Antibody variants against a DUF3140 domain-containing protein

The antibody covers a largely helical surface of its target, a DUF3140 domain-containing protein from Actinomycetes. This surface is rich in aspartate and glutamate, and takes in a loop bearing alanine, valine and proline.

Target sequence: MAESHVSDELWEEFHAVVNMTSRELADWMVVEASDGGTAVAPDSPELEVGEQVVQILGKRRTDLTPDDIDTMRHVVEQVRTVRGDEPEPEAYDDDVRRMLMSFGHDPLKPAEA

Starting antibody Fv: VH: QVQLQQSRAELARPGASVKMSCKASGYTSTSYSIQWVKQRPGQALEWIGYIRADSGSTKNNQKFKDKATLTADKSSSTAYMQLSSLTSDDSAVYYCARGSPPYDYWGQGTTLTVSS VL: DIVLTQSPAILSVTPGDSVSLSCRASQSVIFLIHWYQQRSHESPRLLITYADYRVSGIPSRFSGNGSGTDFTLNINSVETEDFGMYFCQQYKNNLTTFGGGTKLEIK

A model of the two together, with the target as the first chain:
Amino acid sequence: MAESHVSDELWEEFHAVVNMTSRELADWMVVEASDGGTAVAPDSPELEVGEQVVQILGKRRTDLTPDDIDTMRHVVEQVRTVRGDEPEPEAYDDDVRRMLMSFGHDPLKPAEA
Amino acid sequence: QVQLQQSRAELARPGASVKMSCKASGYTSTSYSIQWVKQRPGQALEWIGYIRADSGSTKNNQKFKDKATLTADKSSSTAYMQLSSLTSDDSAVYYCARGSPPYDYWGQGTTLTVSS
Amino acid sequence: DIVLTQSPAILSVTPGDSVSLSCRASQSVIFLIHWYQQRSHESPRLLITYADYRVSGIPSRFSGNGSGTDFTLNINSVETEDFGMYFCQQYKNNLTTFGGGTKLEIK
Repeated sequence: MAESHVSDELWEEFHAVVNMTSRELADWMVVEASDGGTAVAPDSPELEVGEQVVQILGKRRTDLTPDDIDTMRHVVEQVRTVRGDEPEPEAYDDDVRRMLMSFGHDPLKPAEA
Repeated sequence: QVQLQQSRAELARPGASVKMSCKASGYTSTSYSIQWVKQRPGQALEWIGYIRADSGSTKNNQKFKDKATLTADKSSSTAYMQLSSLTSDDSAVYYCARGSPPYDYWGQGTTLTVSS
Repeated sequence: DIVLTQSPAILSVTPGDSVSLSCRASQSVIFLIHWYQQRSHESPRLLITYADYRVSGIPSRFSGNGSGTDFTLNINSVETEDFGMYFCQQYKNNLTTFGGGTKLEIK
């Protein structure tokens, strides 16, 4: 009876790939969305995912909904698809980095052991 | 630009049902959640629930679980809310809004009046 | 449920005055507070997101600050178009709630 509970595997993978804090992600989304740093994004599906990630990071694990779990799975899958098995931070194309940062992943942050 | 166009004011009798709409334009409507909010005159905003337009997944405030049913039609970029078993307490302005939050765009509101 | 208590309920001012509107949460919402303006007979309009980011098109006389449980919306030099209702909003534990509002009215 743990339908709202995320698996340990997904929980660990999500928090490994999301290496931005909720504040960093919120700040980045507002800047990315604006023409002068003050606008909320118009119509990027990645920014809706980013808003959902900010909310997930502020919840207890037991409060995660099935929609939240779907979002977490999506984030892990997208980051893995784009980065594959690349272990090191390297220069990334700006568009690719922006897409990853919308999911809470900055590929230029140093890898942790 | 981004617009949420809501359906016209409704007048209904107690016990009836009404279905109101919120048509999205100016963006890819399947990319954002549509939220529904109730406001009675002189009262605070109350969150009713949301629908994710891409999946059709919904979540309702427990207070409205048996009152409001949220649906969407992807092909017309329109979200719907049906209110059932109407009482005078259901008389209010109902807004749709875009976001998870924050709610960055709001419809103009649909006024529902329930009278005997 | 997280209760948002806004104070004062009514704030009567003369254009040109500077004001601060309070929103206090019954438990921490970190920085996840959003502020809306609602003029008479209009739908709400987003002013400030994530406690302190002013959205595009909102005049610079509006600003927000705070974290945790105590949040403030500031209006420097109130203009006649600023009169109306102001609401804060939080989302936590899968339930969005709004404050009861502060009515900003002409003295």

All structures and binding outcomes here are computer predictions, not measurements. Antibody residues carry H: for the heavy chain or L: for the light chain, and target residues have no prefix. Numbering is sequential along each chain. Each variant is made from, and compared with, the parent sequence, meaning the best design so far.

Variant 1. Q: What does H:R52D in CDR-H2 do? A: Computed binding goes down sharply. H:Arg52 rests against Asp67 and hydrogen-bonds to Thr71, whereas the variant has no reliable pose. Losing the long, positive side chain beside an acid probably matters, and aspartate may add repulsion.

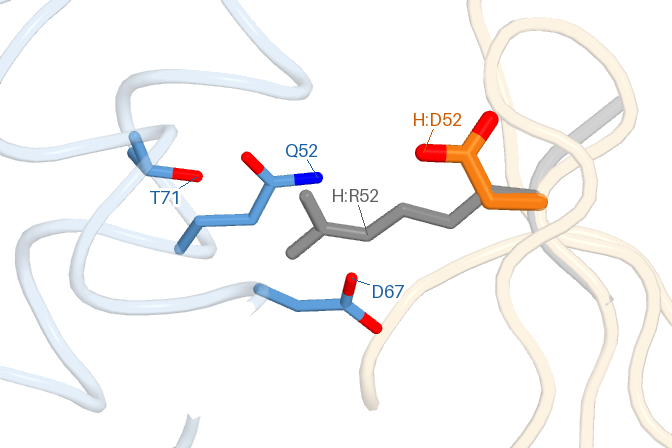
H:R52D is overlaid on the parent's pose, with the old side chain gray, the new one orange, and target residues Gln52, Asp67 and Thr71 blue. The close-ups each come from a single predicted structure, whose polar contacts are dashed; the text follows the consensus of the predictions, so the two can differ.

Variant 2. Q: How does H:G26R in CDR-H1 fare? A: It is expected to hurt. H:Gly26 only grazes Asp43, and the variant cannot be placed with confidence, so contacts offer no explanation. The loop may need glycine's backbone freedom.

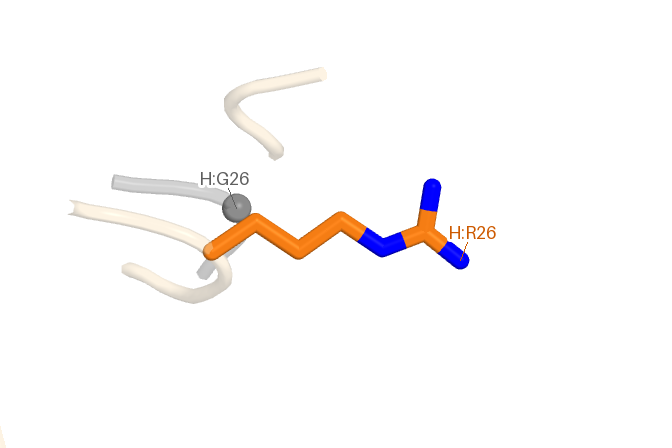
H:G26R is overlaid on the parent's pose, with no target residue near enough to draw.

Variant 3. Q: What follows from H:P101G in CDR-H3? A: Computed binding goes up greatly. Proline's backbone hydrogen bond to Gln55 gives way to glancing contact with Glu51 and Gln55. Elsewhere, H:Arg52 gains a salt bridge to Asp67, the H:Ser100 backbone bonds to Glu48, and L:Tyr50 bonds to Glu51. Hydrogen bonds are lost from H:Tyr50 to Asp67, H:Arg52 to Thr71, and L:Asn94 to the Asp63 backbone. A more flexible loop may let its neighbours settle better. The swap joins the parent sequence.

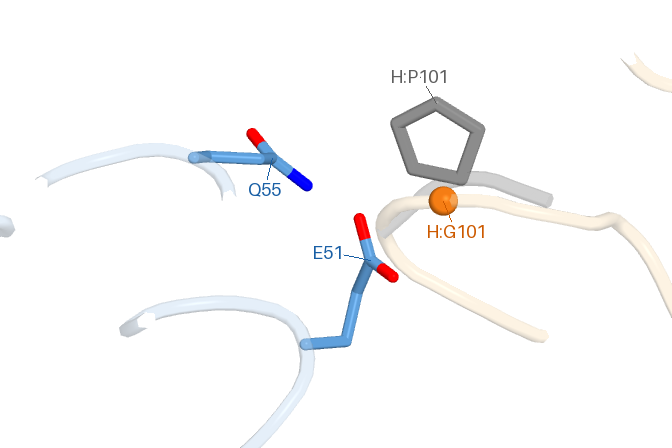
H:P101G is shown with Glu51 and Gln55.

Variant 4. Q: What is the effect of H:Y105L in CDR-H3? A: Computed binding holds about level, and the swap is not kept. Tyrosine lies against Val40, which leucine only brushes, and H:Val2 loses its packing on Pro42. These contacts appear to contribute little.

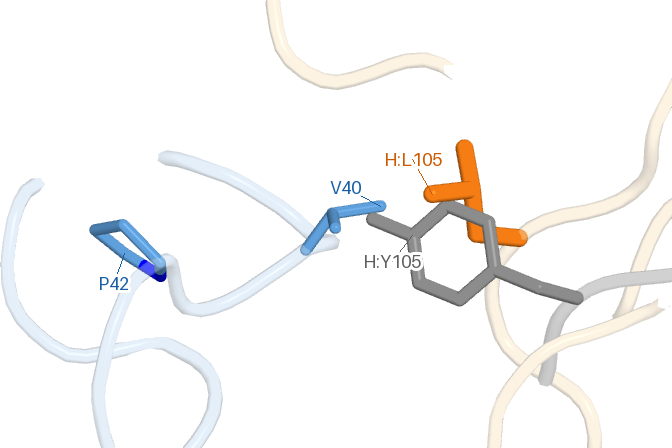
H:Y105L is shown with Val40 and Pro42.

Variant 5. Q: What happens with H:R52Y in CDR-H2? A: It is expected to hurt badly. Arginine packs and forms a salt bridge with Asp67, while tyrosine yields no trustworthy pose. Taken with the aspartate result, this suggests that bulk or polarity cannot replace arginine's charge and reach.

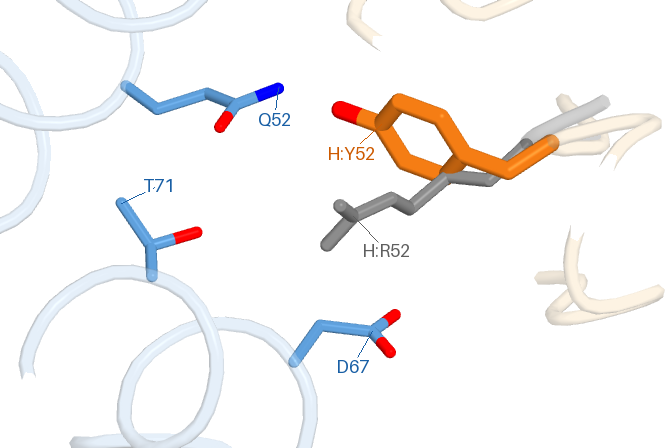
H:R52Y is overlaid on the parent's pose beside Gln52, Asp67 and Thr71.

Variant 6. Q: How does H:R98F, at the base of CDR-H3, compare? A: Computed binding goes far down. H:Arg98 hydrogen-bonds to the backbone of Ala41 and Pro42. Phenylalanine's side chain has no donor for such bonds, which may be why no dependable pose emerges.

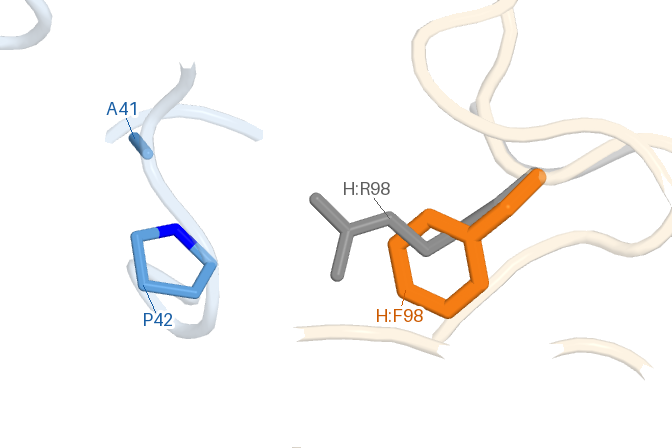
H:R98F is overlaid on the parent's pose beside Ala41 and Pro42.

Variant 7. Q: What does H:D104W in CDR-H3 do? A: The swap is expected to hurt greatly. Aspartate skims Ala41, and tryptophan finds no lasting contact. New contacts include an H:Arg98 salt bridge to Glu48, but H:Ser31 leaves Pro45 and H:Tyr32 lets go of Ser44 and Glu48. The large ring may unseat CDR-H1 indirectly.

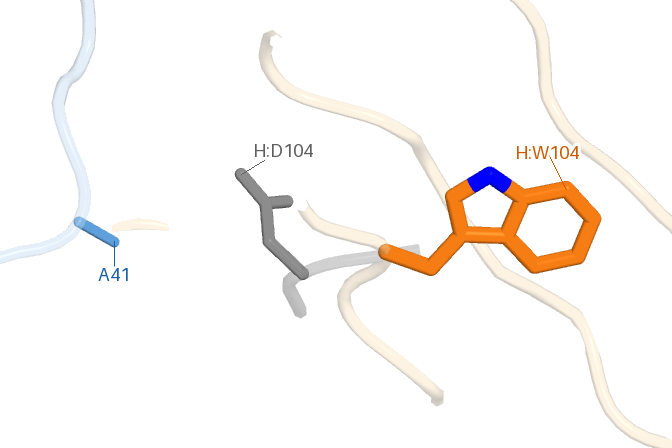
H:D104W is shown with Ala41.

Variant 8. Q: What about H:R98W in CDR-H3? A: Computed binding goes down steeply. Arginine's bonds to the Ala41 and Pro42 backbone give way to an uncertain pose. Tryptophan has a donor, but its rigid ring probably cannot present it as arginine does.

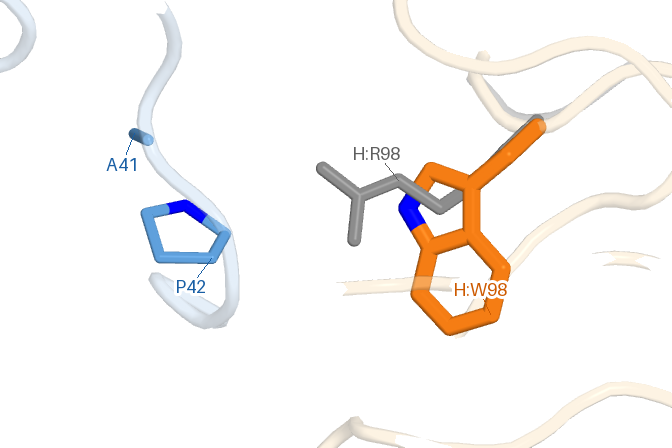
H:R98W is overlaid on the parent's pose beside Ala41 and Pro42.

Variant 9. Q: How does H:R98I in CDR-H3 fare? A: It is expected to hurt, though less than the aromatic swaps there. Isoleucine makes no stable contact in place of the bonds to Ala41 and Pro42, and the antibody shifts. H:Thr28 and H:Tyr32 lose hydrogen bonds to Asp43 and Ser44. Gains such as an H:Arg52 salt bridge to Glu48 apparently fail to compensate.

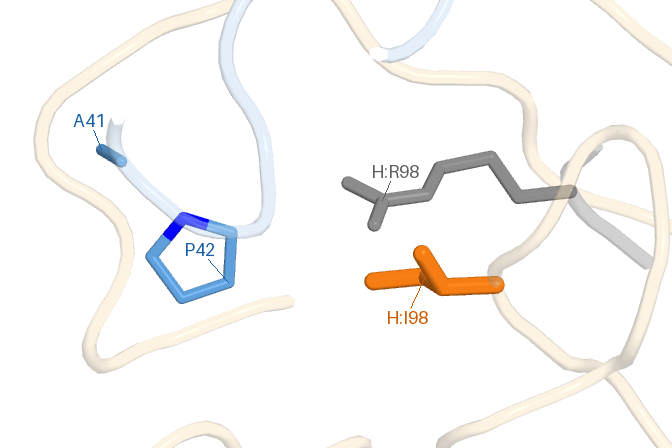
H:R98I is shown with Ala41 and Pro42.

Variant 10. Q: What comes of L:I30D in CDR-L1? A: Computed binding goes up, and the swap enters the parent sequence. Neither residue holds a steady contact with the target, and L:Ser56 loses a backbone hydrogen bond to Ala39. The contacts do not explain the gain.

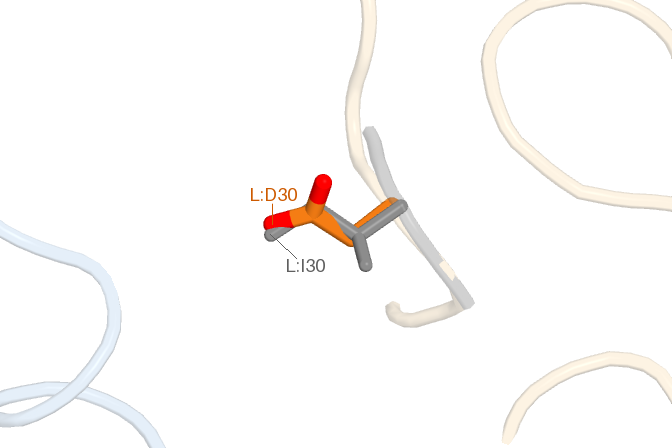
L:I30D is shown with no target residue near enough to draw.

Variant 11. Q: What happens with H:S100R in CDR-H3? A: It is expected to hurt severely. Serine hydrogen-bonds to Glu48 and Gln52 through its hydroxyl, and to Glu48 and Gln55 through its backbone. Arginine keeps the glutamine bonds and adds a salt bridge to Asp67, but merely packs against Glu48. H:Arg52 and H:Ser57 lose hydrogen bonds to Asp67, suggesting that the newcomer displaces existing partners.

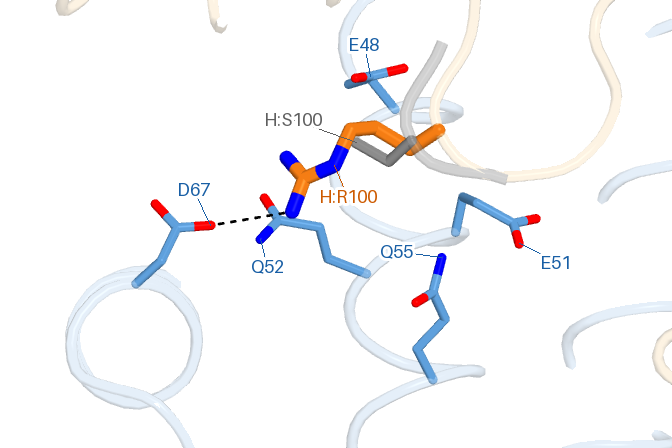
H:S100R is shown with Glu48, Glu51, Gln52, Gln55 and Asp67.

Variant 12. Q: How does H:S100K in CDR-H3 compare? A: Computed binding goes down a long way. Lysine keeps the backbone bond to Gln55 but lies against Glu48 and Gln52 without serine's hydrogen bonds. Complementary charge seems a poor substitute for a well-placed hydroxyl.

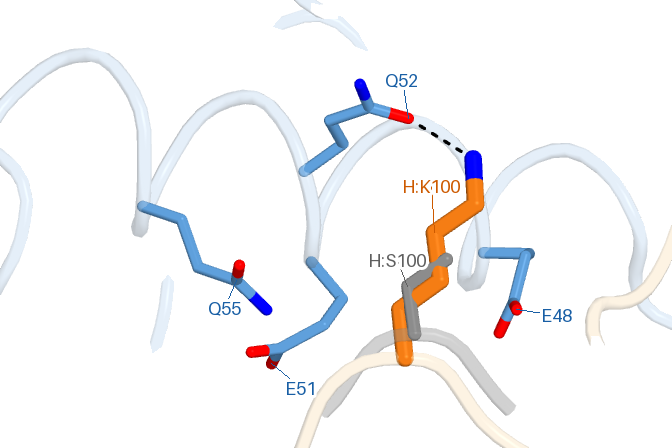
H:S100K is shown with Glu48, Glu51, Gln52 and Gln55.

Variant 13. Q: What does H:S100G in CDR-H3 do? A: This swap is expected to hurt greatly. Glycine loses the bonds to Glu48, Gln52 and Gln55 and just brushes Glu51. Since smaller and larger residues alike fall short, serine's hydrogen bonding is probably what counts.

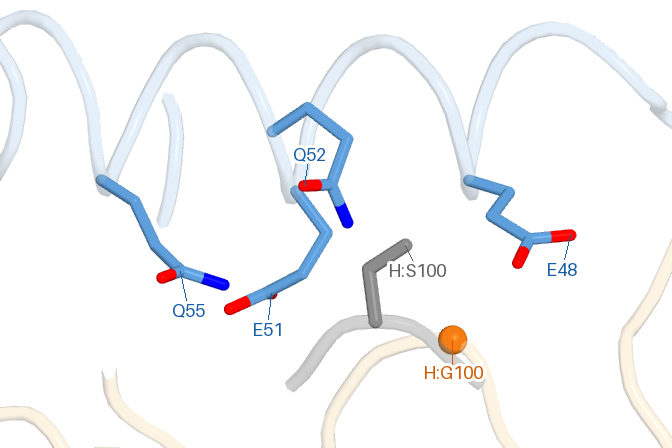
H:S100G is shown with Glu48, Glu51, Gln52 and Gln55.

Variant 14. Q: What is the effect of H:D54G in CDR-H2? A: It is expected to help, and is carried into the parent sequence. Neither residue contacts the target consistently, so the cause is unclear. Removing a negative charge from a loop that faces an acidic surface is one possibility.

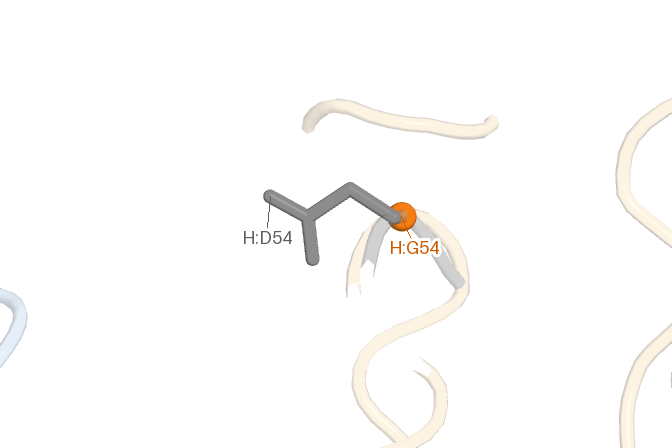
H:D54G is shown with no target residue near enough to draw.

Variant 15. Q: What follows from H:R98H in CDR-H3? A: Computed binding goes down sharply. Histidine packs and hydrogen-bonds with Glu48 instead of holding Ala41 and Pro42. H:Thr28 loses its bonds to Asp43, and H:Asp104 comes near the like-charged Glu51. Arginine's grip on the loop backbone again seems to be what is missing.

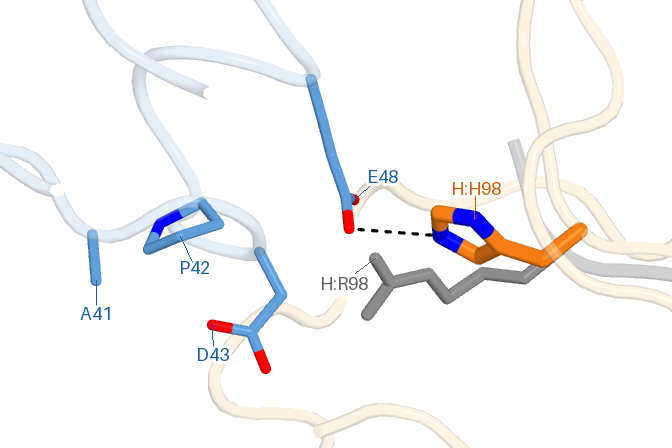
H:R98H is shown with Ala41, Pro42, Asp43 and Glu48.

Variant 16. Q: How does L:N93K in CDR-L3 fare? A: It is expected to make little difference, so the parent sequence stands. Asparagine scarcely reaches Asp63 and lysine finds no steady partner, which suggests a peripheral position.

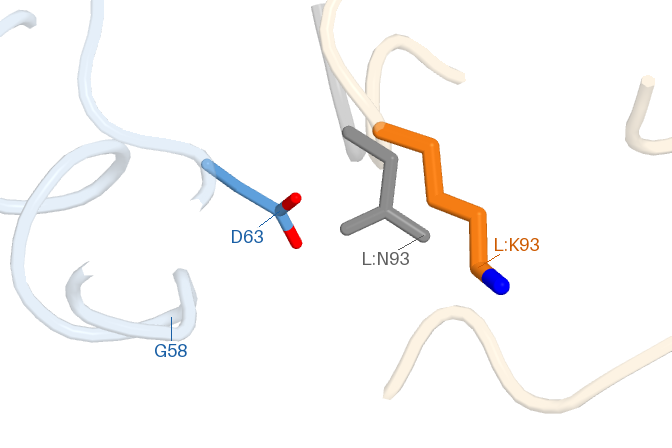
L:N93K is shown with Gly58 and Asp63.

Variant 17. Q: What comes of L:Y53L in CDR-L2? A: Computed binding is essentially unchanged, and tyrosine stays. Leucine still packs against Val30 but gives up the hydrogen bond and packing with Asp27. New contacts, including L:Thr49 against Val30 and an L:Tyr50 backbone bond to Arg23, may offset the loss.

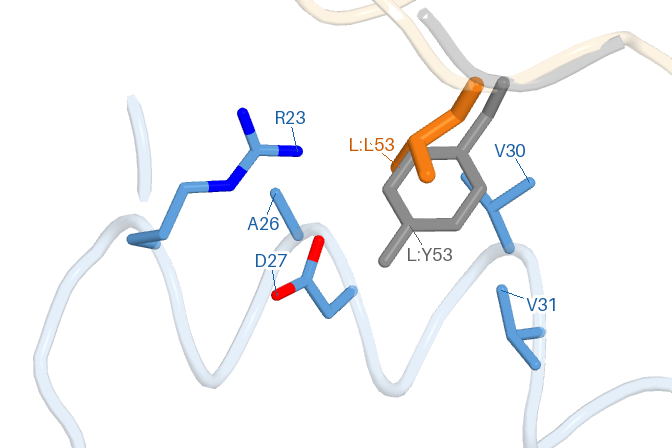
L:Y53L is shown with Arg23, Ala26, Asp27, Val30 and Val31.

The best design overall combines H:P101G, L:I30D and H:D54G, and its computed binding is far better than that of the starting antibody.

Final sequence: VH: QVQLQQSRAELARPGASVKMSCKASGYTSTSYSIQWVKQRPGQALEWIGYIRAGSGSTKNNQKFKDKATLTADKSSSTAYMQLSSLTSDDSAVYYCARGSGPYDYWGQGTTLTVSS VL: DIVLTQSPAILSVTPGDSVSLSCRASQSVDFLIHWYQQRSHESPRLLITYADYRVSGIPSRFSGNGSGTDFTLNINSVETEDFGMYFCQQYKNNLTTFGGGTKLEIK

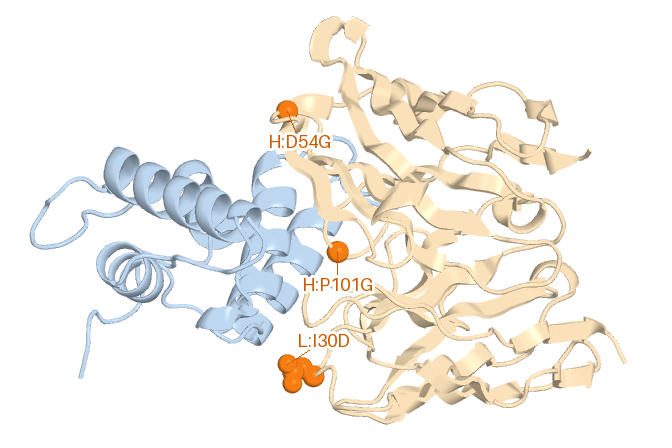
The whole final complex shows the target in pale blue, the antibody in pale orange, and side chains that differ from the start as orange spheres.

The predictions favor a binder built around H:Arg52, H:Arg98 and H:Ser100. H:Arg52 supplies a long, positive donor to Gln52, Asp67 and Thr71. H:Arg98 holds the loop backbone at Ala41 and Pro42, and H:Ser100 fits a small hydroxyl against Glu48 and Gln52. Around them, H:Gly101 is preferred to proline, while H:Gly54 and L:Asp30 are favored without steady contacts of their own.

In the modelled complex, CDR-H1 also lines the stretch from Asp43 to Glu48, L:Phe31 packs around Ala26, and L:Asp52 pairs with Arg23, though no swap directly tests those contacts. H:Tyr105 and L:Tyr53 tolerate leucine, and L:Asn93 tolerates lysine.

The predictions disfavor replacing either key arginine or H:Ser100, putting tryptophan in place of H:Asp104, or putting arginine in place of H:Gly26. Although the surface is acidic, they favor well-placed hydrogen bonds over simply adding positive charge.